Mutations in a minibinder against an HPt domain-containing protein

Target, an HPt domain-containing protein from unclassified Chloroflexota: MRPEDDPPWDADELRAIWEEHRPTTFARVAALERAVVLLAEGRLGDGDARSARREAHSLSGAVSFFGYDEASRIAAELETIFSDATRADPDRLHDMVVKLRSELERLPYTS

Starting binder: PSAAKILSKFKGFKIREIINIFLYLWDAGFNAKLDSEDEDEDEDEIDFKDPEAFLKKLLKLLN

Modelled complex:
């Protein structure tokens, strides 16, 4: 047994860095929400889909540091879906971005 | 959390520095891949779908 096995990272520093990233992170979520709306309306152009892929990619990497493993997984899946949006289910995408925002609104490491 | 656990293995860097380097390369590498029209030959070498795997490769490069 290892009775004093400390966490491998500084939780206070990660939380501070997360607070700096929150505005950018939620801006990316909003961009994905807009892309889902455009897709549902049949108005998601190729440029919009490419931008949504980039937003989802950036989000999946960034939030993985702050204890948001489910949000990272959702973002990675959104990236894949926007690479071939012609087969996307708009209702499923809506549920995914709702879940994504909900996960990121929780305090990190509270699962 | 898997990615956060790897951060402590970097030597000579602060956590903030590692995160900044990661995010720059994660984004820039992805954008370069999109712009190159999928050249195919190197997909197994760089994994832009798994942040933990990417971070582990960065660890080897910096340490």
């Amino acid at each position: 047994m290892r009775p004093e096995d400390d966490p491998p990272w500084d939780a206070d520093e990660l939380r501070a860095i997360w607070e700096e990233h929150r505005p950018t992170t939620f801006a990316r979520v909003a961009a994905l929400e807009r892309a889902v709306v455009l897709l549902a309306e049949g108005r998601l152009g190729d440029g919009d889909a490419r931008s949504a892929r980039r937003e989802a990619h950036s989000l999946s990497g960034a939030v993985s540091f702050f204890g948001y493993d489910e949000a990272s997984r959702i973002a990675a899946e959104l990236e894949t879906i926007f690479s071939d949006a012609t087969r996307a289910d708009p209702d499923r995408l809506h549920d995914m971005v709702v879940k994504l925002r909900s996960e990121l609104e929780r305090l990190p490491y509270t699962s | 959390p898997s990615a956060a656990k790897i951060l402590s293995k970097f030597k000579g860097f602060k956590i903030r520095e590692i995160i900044n380097i990661f995010l720059y390369l994660w984004d820039a590498g992805f954008n370069a891949k999109l712009d190159s029209e999928d050249e195919d030959e190197d997909e197994d070498e760089i994994d832009f779908k798994d942040p933990e795997a990417f971070l582990k490769k960065l660890l080897k490069l910096l340490n």

All structures and binding outcomes described here are computed predictions, and none has been measured experimentally.

1. The first trial makes F30→Y in helix 2 of the binder, where F30 lies against target R54, H57 and E79. With this mutation, binding is expected to increase relative to the starting design, and the variant becomes the parent, the design on which further mutations are made. Y30 keeps those contacts, reaches target R53 and hydrogen-bonds to E79, which also gains a salt bridge from binder K49. The added hydroxyl probably helps by pairing with the carboxylate while the ring stays packed.

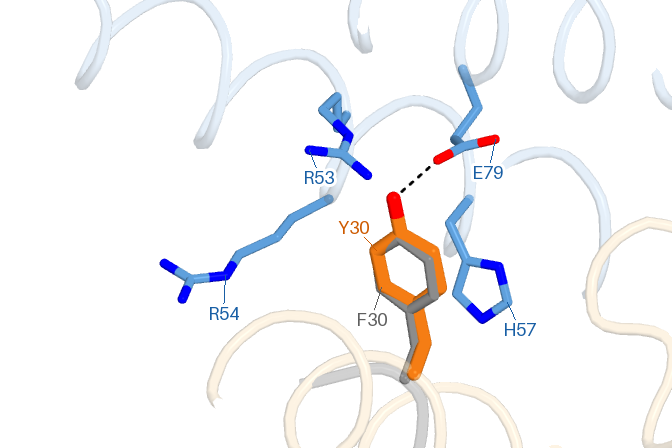
F30→Y with target R53, R54, H57 and E79, showing the old side chain in gray, the new one in orange and target residues in blue. In every panel, a dashed line is a polar contact in that particular model; the discussion ignores those that don't recur across predictions.

2. This trial combines A3→I, G29→K and F48→L. A3 in helix 1 touches target S64 and F65, G29 in helix 2 has no stable target partner, and loop residue F48 meets target H57 through packing and a backbone hydrogen bond. The mutations are expected to strengthen the complex, and all three are carried forward. I3 keeps its partners, K29 finds none, L48 retains only the packing, and binder Y30 gains a hydrogen bond to target R53. Isoleucine may cover F65 better and replacing glycine may steady the helix, but neither effect is isolated.

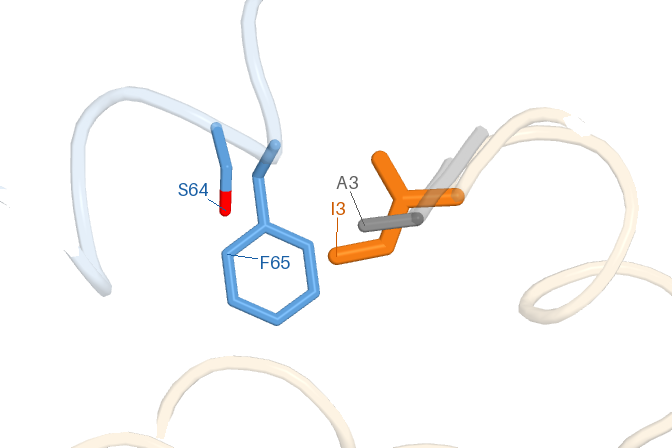
A3→I beside target S64 and F65.

3. I15→Q, I19→M and L23→I alter helix 2, where I15 contacts target W9 and L14, I19 contacts I17 and F65, and L23 contacts A62. Predicted affinity falls far below that of the parent, which is kept. The variant cannot be placed reliably on the target, so its contacts are unknown. A polar glutamine and two reshaped side chains may together fit this largely nonpolar surface poorly.

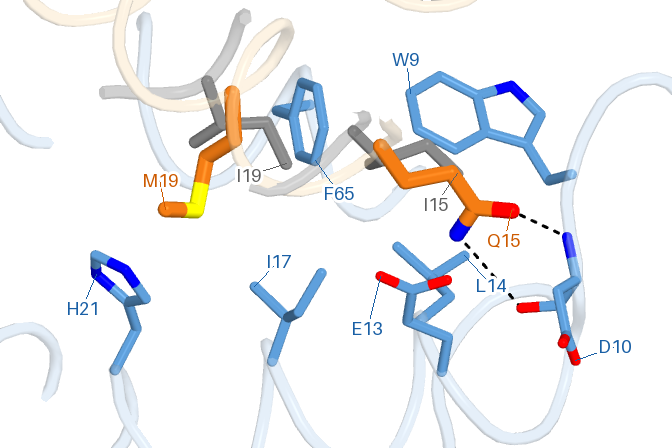
I15→Q and I19→M with target W9, L14, I17 and F65.

4. W26→M, D27→N and Y30→T lie further along helix 2. W26 rests on target H57 and G61 and hydrogen-bonds to H57, D27 bonds to target S58, and Y30 both packs against and bonds to target R53 and E79. Once these mutations are made, binding is expected to decrease sharply, and the parent stands. No dependable binding geometry emerges. Removing two aromatic rings from around H57 is a plausible cause, though the lost charge at binder position 27 could contribute.

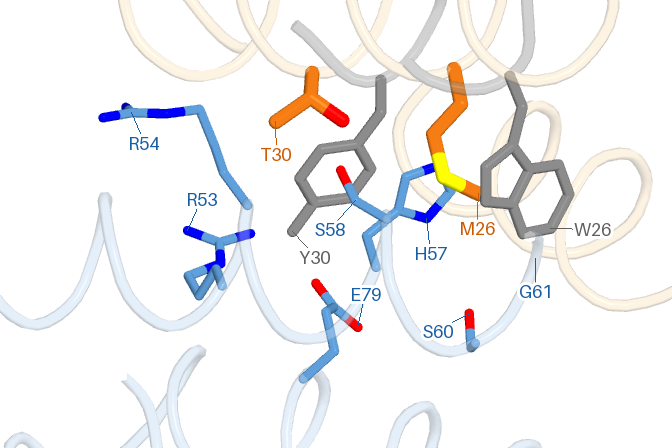
W26→M and Y30→T, laid onto the parent's pose, with target R53, R54, H57, G61 and E79.

5. I3→R, L23→F and L48→M replace binder residues that touch target S64 and F65, A62, and H57, respectively. They are expected to weaken the complex greatly and are not kept. R3 hydrogen-bonds to S64 and pairs with target D69 but leaves F65, F23 spreads over target H21, A62, F65 and F66, and M48 holds H57 only through its backbone. Binder Y30 and K49 lose their polar links to target R53 and E79, respectively. The bulky F23 may crowd the interface despite its extra contacts.

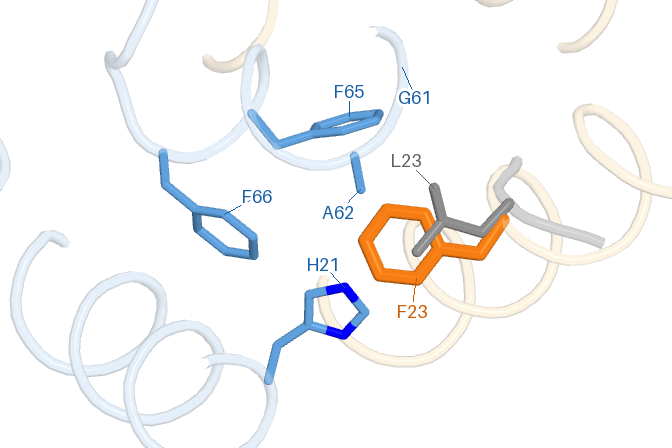
L23→F among target H21, G61, A62, F65 and F66.

6. L34→Y is made alone, near the end of helix 2, where L34 lies against target R50 and R54 and forms a backbone hydrogen bond to R50. Modelled affinity is much lower than the parent's, so leucine stays. Y34 trades those contacts for a hydrogen bond to target R53. Binder N31 gains a bond to R54, but binder Y30 loses R53 and its bond to target E79. The new tyrosine seems to compete with Y30 while abandoning the arginine stems that leucine covers.

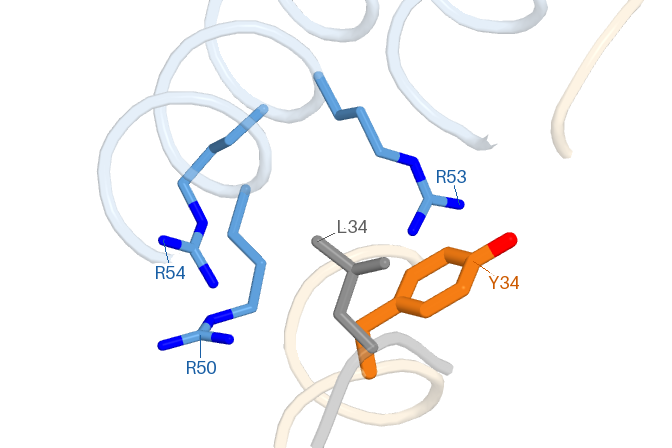
L34→Y with target R50, R53 and R54.

7. I15→E, N31→Y and L34→I span helix 2. I15 sits on target W9 and L14, N31 grazes target R54, and L34 engages R50 and R54. With these mutations, binding is expected to decrease steeply, and the parent is retained. E15 lies near the like-charged target E13, Y31 leans on R54, and I34 only brushes R50 and R53. Binder Y30 and L48 lose packing against target R53 and H57, respectively. Charge repulsion and looser packing probably both contribute.

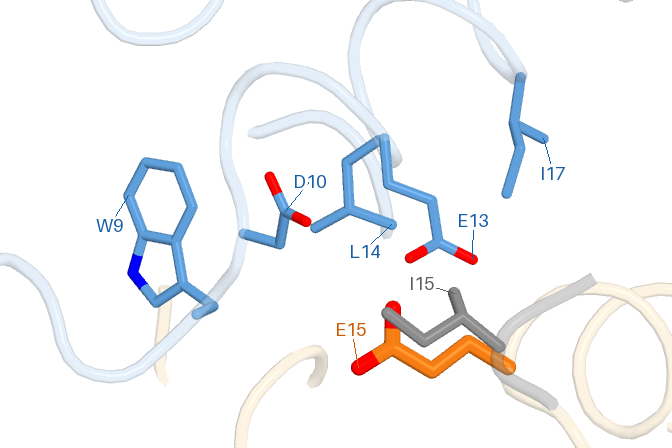
I15→E near target W9, D10, E13, L14 and I17.

8. This trial makes F22→R, L23→S and L34→W in helix 2. F22 covers target G61 and F65, L23 meets A62, and L34 meets R50 and R54. The set is expected to weaken the complex substantially and is discarded. The binder shifts: R22 bonds to the G61 backbone and still touches F65, S23 has no lasting contact, and W34 moves to target R53, E79 and S83. Binder I3 and L7 come off F65, although A4 reaches it. This suggests that the new contacts do not repay the disturbed nonpolar cluster.

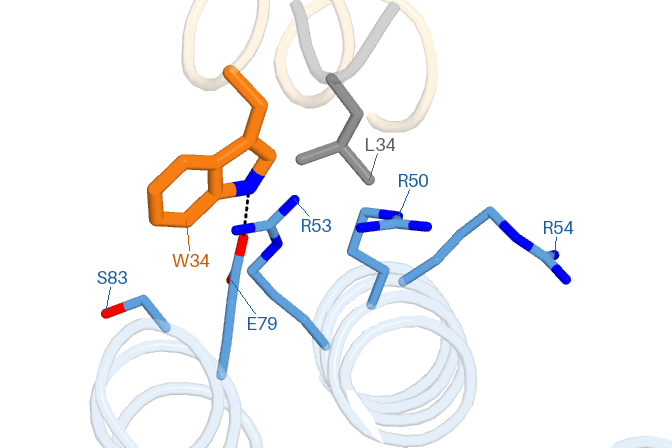
L34→W with target R50, R53, R54, E79 and S83.

9. A4→L in helix 1 accompanies I15→S and N31→Q. A4 and N31 only skim target Y109 and R54, respectively, while I15 contacts target W9 and L14. Predicted affinity rises, and this variant becomes the parent. L4 nestles against W9, L14 and Y109, whereas S15 and Q31 make only marginal contacts. Leucine plausibly takes over the hydrophobic patch that I15 vacates and extends the cover to Y109, though it is not tested alone.

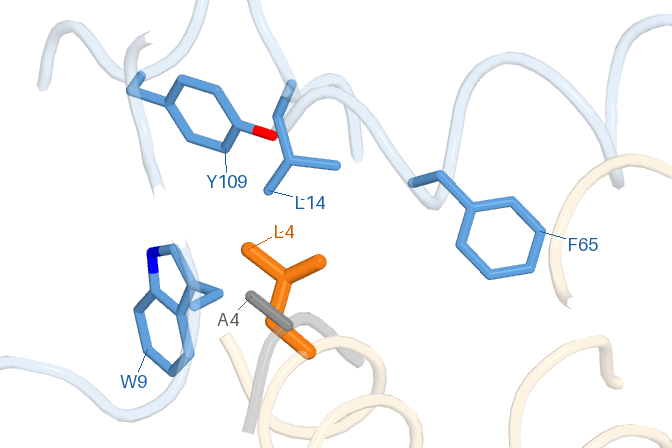
A4→L with target W9, L14, F65 and Y109.

10. L7→M, L23→N and K56→M place one mutation in each binder helix. L7 touches target F65, L23 touches A62, and K56 has no persistent target contact. Binding is expected to stay about level with the parent, which is kept. M7 and N23 preserve the old contacts, M56 makes none, and binder I19 reaches target F66. In this combination, position 23 appears to tolerate a polar side chain of roughly leucine's shape.

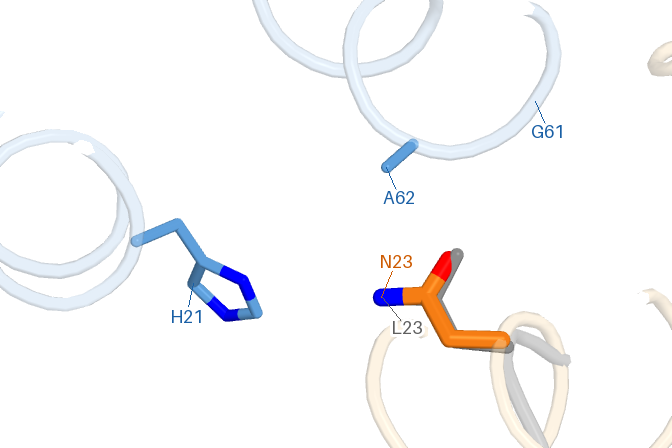
L23→N beside target H21, G61 and A62.

11. The mutations here are R16→M, Y30→L and E37→L. Binder R16 lies on target I17 and forms a salt bridge with E20, Y30 contacts target R53, R54, H57 and E79, and loop residue E37 pairs with R53. The changes are expected to weaken the complex severely and are dropped. The binder's placement becomes uncertain. Nonpolar replacements cannot supply the salt bridges or the hydroxyl bond to E79, which likely matters on this charged surface.

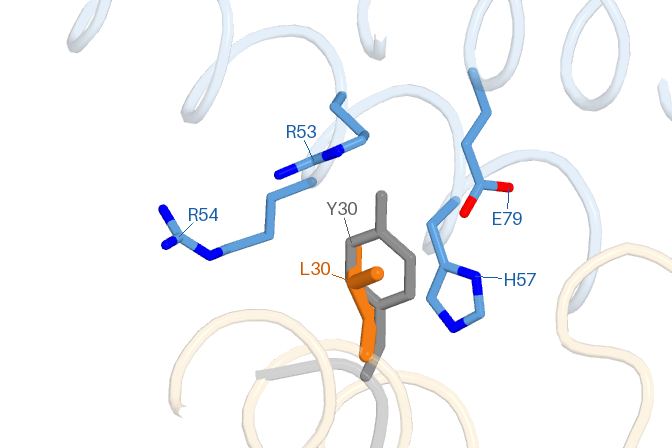
Y30→L with target R53, R54, H57 and E79.

12. I3→P, L4→I and D35→E affect both ends of the interface. I3 contacts target S64 and F65, L4 contacts W9, L14 and Y109, and D35 forms a salt bridge with target R50. Computed affinity is far below the parent's, and the parent stays. No trustworthy arrangement of the complex is found. Proline and a β-branched isoleucine may change how helix 1 meets the target, and the longer glutamate may miss R50.

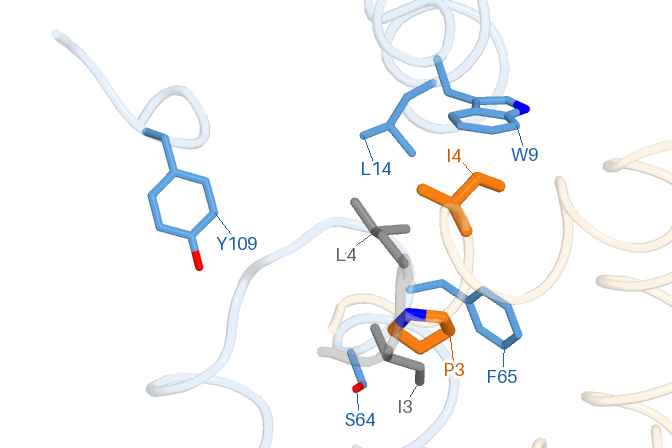
L4→I and I3→P with target W9, L14, S64, F65 and Y109.

13. I3→P and D35→E now come with L23→N, at the binder position facing target A62. With this combination, binding is expected to decrease markedly, leaving the parent in place. P3 keeps target F65 but not S64, E35 loses the salt bridge to target R50, and binder L4 slips off target L14, while N23 still meets A62. Since N23 is tolerated in trial 10, the other two mutations are the likelier causes.

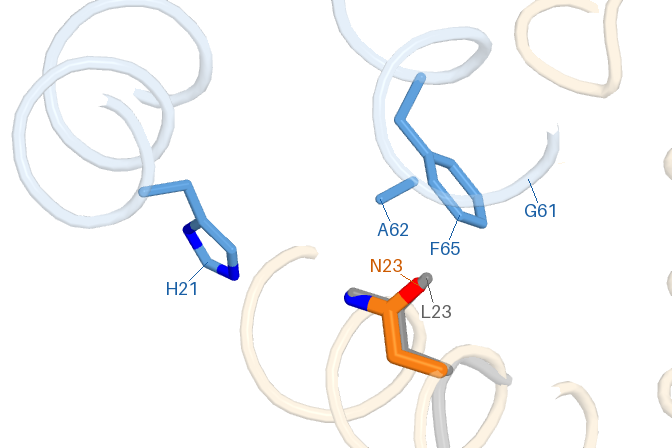
L23→N with target H21, G61, A62 and F65.

14. I3→A, L4→V and L23→D change the helix 1 residues over target F65 and W9, and the helix 2 residue over A62. They are expected to weaken the complex greatly and are not adopted. The model gives no reliable docking. Shorter side chains probably leave the hydrophobic patch underfilled, and aspartate may bring an unpaired charge into a nonpolar site.

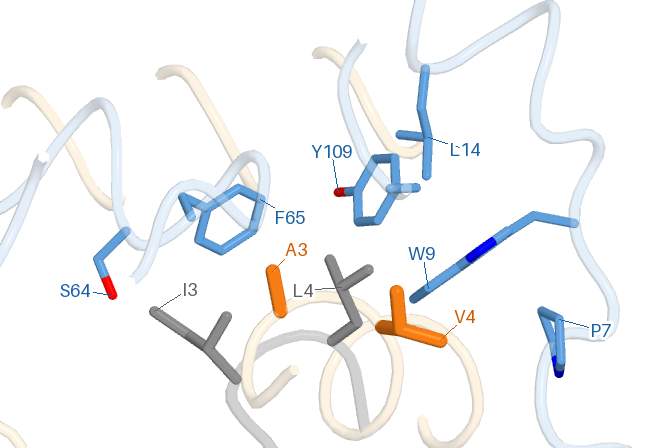
L4→V and I3→A with target W9, L14, S64, F65 and Y109.

15. I3→L, L23→H and L34→E replace binder contacts with target S64 and F65, A62, and R50, respectively. Predicted affinity drops steeply, so the parent is unchanged. The variant's position is too uncertain for contacts to explain the result. Glutamate might seem suited to the nearby target arginines, but any such benefit may be outweighed by lost leucine packing or a poorly fitting ring at position 23.

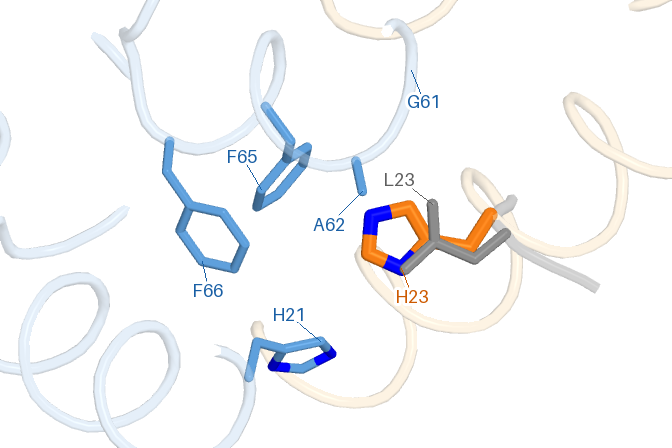
L23→H among target H21, G61, A62, F65 and F66.

16. This trial makes P1→L, K5→V and W26→S. P1 has no regular target partner, K5 lightly touches target W9, and W26 lies over target G61 and H57, hydrogen-bonding to the latter. Binding is expected to decrease sharply, and the parent is kept. No well-defined complex is predicted. Loss of W26 is the likeliest cause, since serine cannot cover the flat surface that a glycine leaves open on the target helix.

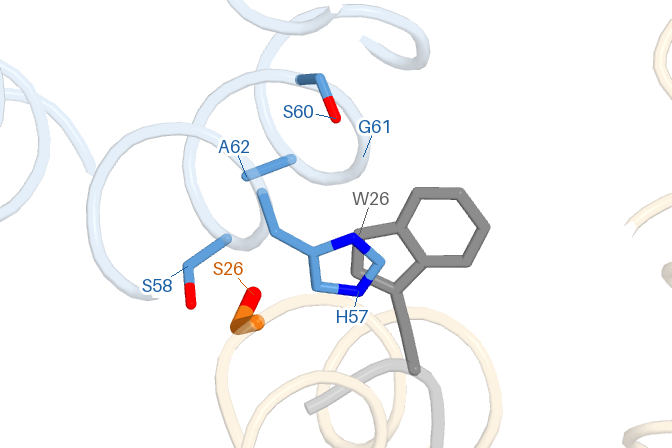
W26→S, laid onto the parent's pose, with target H57, S58, S60, G61 and A62.

17. S8→M, L23→N and K57→W are made together. S8 in helix 1 touches target P8, L23 touches A62, and K57 in helix 3 does not steadily engage the target. The mutations are expected to weaken the complex and are set aside. M8 contacts target W9 instead of P8, N23 keeps A62, W57 finds no partner, and binder I19 again reaches target F66. These contacts do not clearly explain the decline.

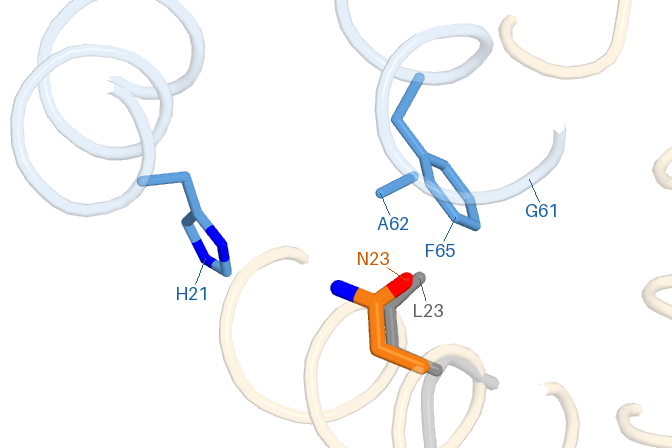
L23→N near target H21, G61, A62 and F65.

18. L23→N is combined with D42→E and L55→M. L23 faces target A62, loop residue D42 has no consistent target contact, and L55 in helix 3 rests on target F65. Modelled affinity is far lower than that of the parent, which remains. The binding mode is unresolved, so the cause is unclear. Altering two leucines near the centre of the interface may loosen both the binder's own packing and its fit around F65.

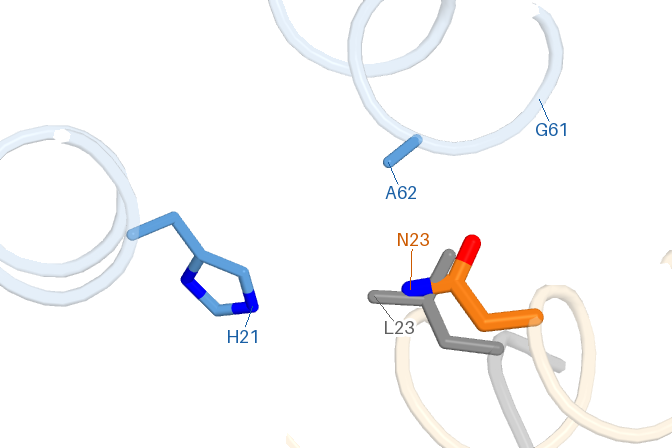
L23→N with target H21, G61 and A62.

19. I3→K, L4→F and W26→R replace the binder residues on target S64 and F65, on W9, L14 and Y109, and on H57 and G61, respectively. Binding is expected to decrease greatly, and the parent is retained. The variant has no credible placement on the target. Flexible, charged side chains probably substitute poorly for isoleucine and the indole ring, and phenylalanine may be too large at position 4.

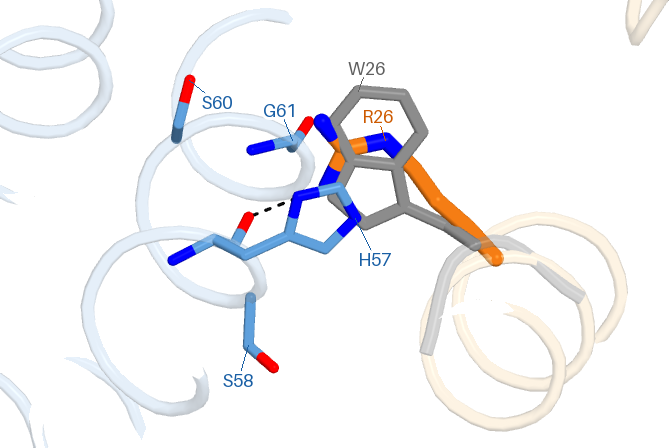
W26→R with target H57, S58, S60 and G61.

The best design overall comes from trial 9 and carries A3→I, A4→L, I15→S, G29→K, F30→Y, N31→Q and F48→L. It is predicted to bind far better than the starting binder, and its interface is modelled with confidence.

Final binder: PSILKILSKFKGFKSREIINIFLYLWDAKYQAKLDSEDEDEDEDEIDLKDPEAFLKKLLKLLN

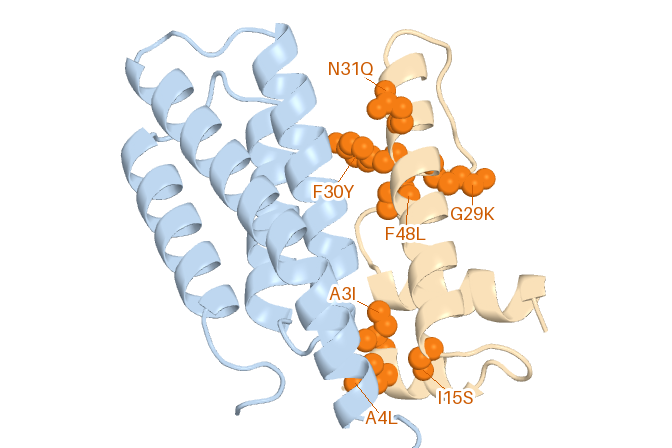
The final complex, with the target in pale blue, the binder in pale orange and side chains that differ from the start as orange spheres.

Against this target, the predictions favor a nonpolar cluster around target F65, supplied by binder I3, L7, I19, F22 and L55, with L4 extending it to target W9, L14 and Y109. They favor aromatic residues beside target H57: tryptophan at binder position 26, over target G61, and tyrosine at 30, bonding to target E79. F30→Y is the only gain traced to a single mutation, and most other preferences are inferred from combinations. Binder position 23, facing target A62, appears best served by leucine, with asparagine tolerated in only one combination. At the edges, the favored design keeps L34 against target R50 and matches charges, pairing binder R16, D35, E37 and K49 with target E20, R50, R53 and E79, respectively.

The predictions disfavor tyrosine at binder position 34. They also disfavor combinations that remove the ring at 26 or 30, put proline or a charge at 3, put a ring or a charge at 23, place an acid at 15 near target E13, or give up the peripheral salt bridges. New contacts are a poor guide to predicted affinity when they displace established ones.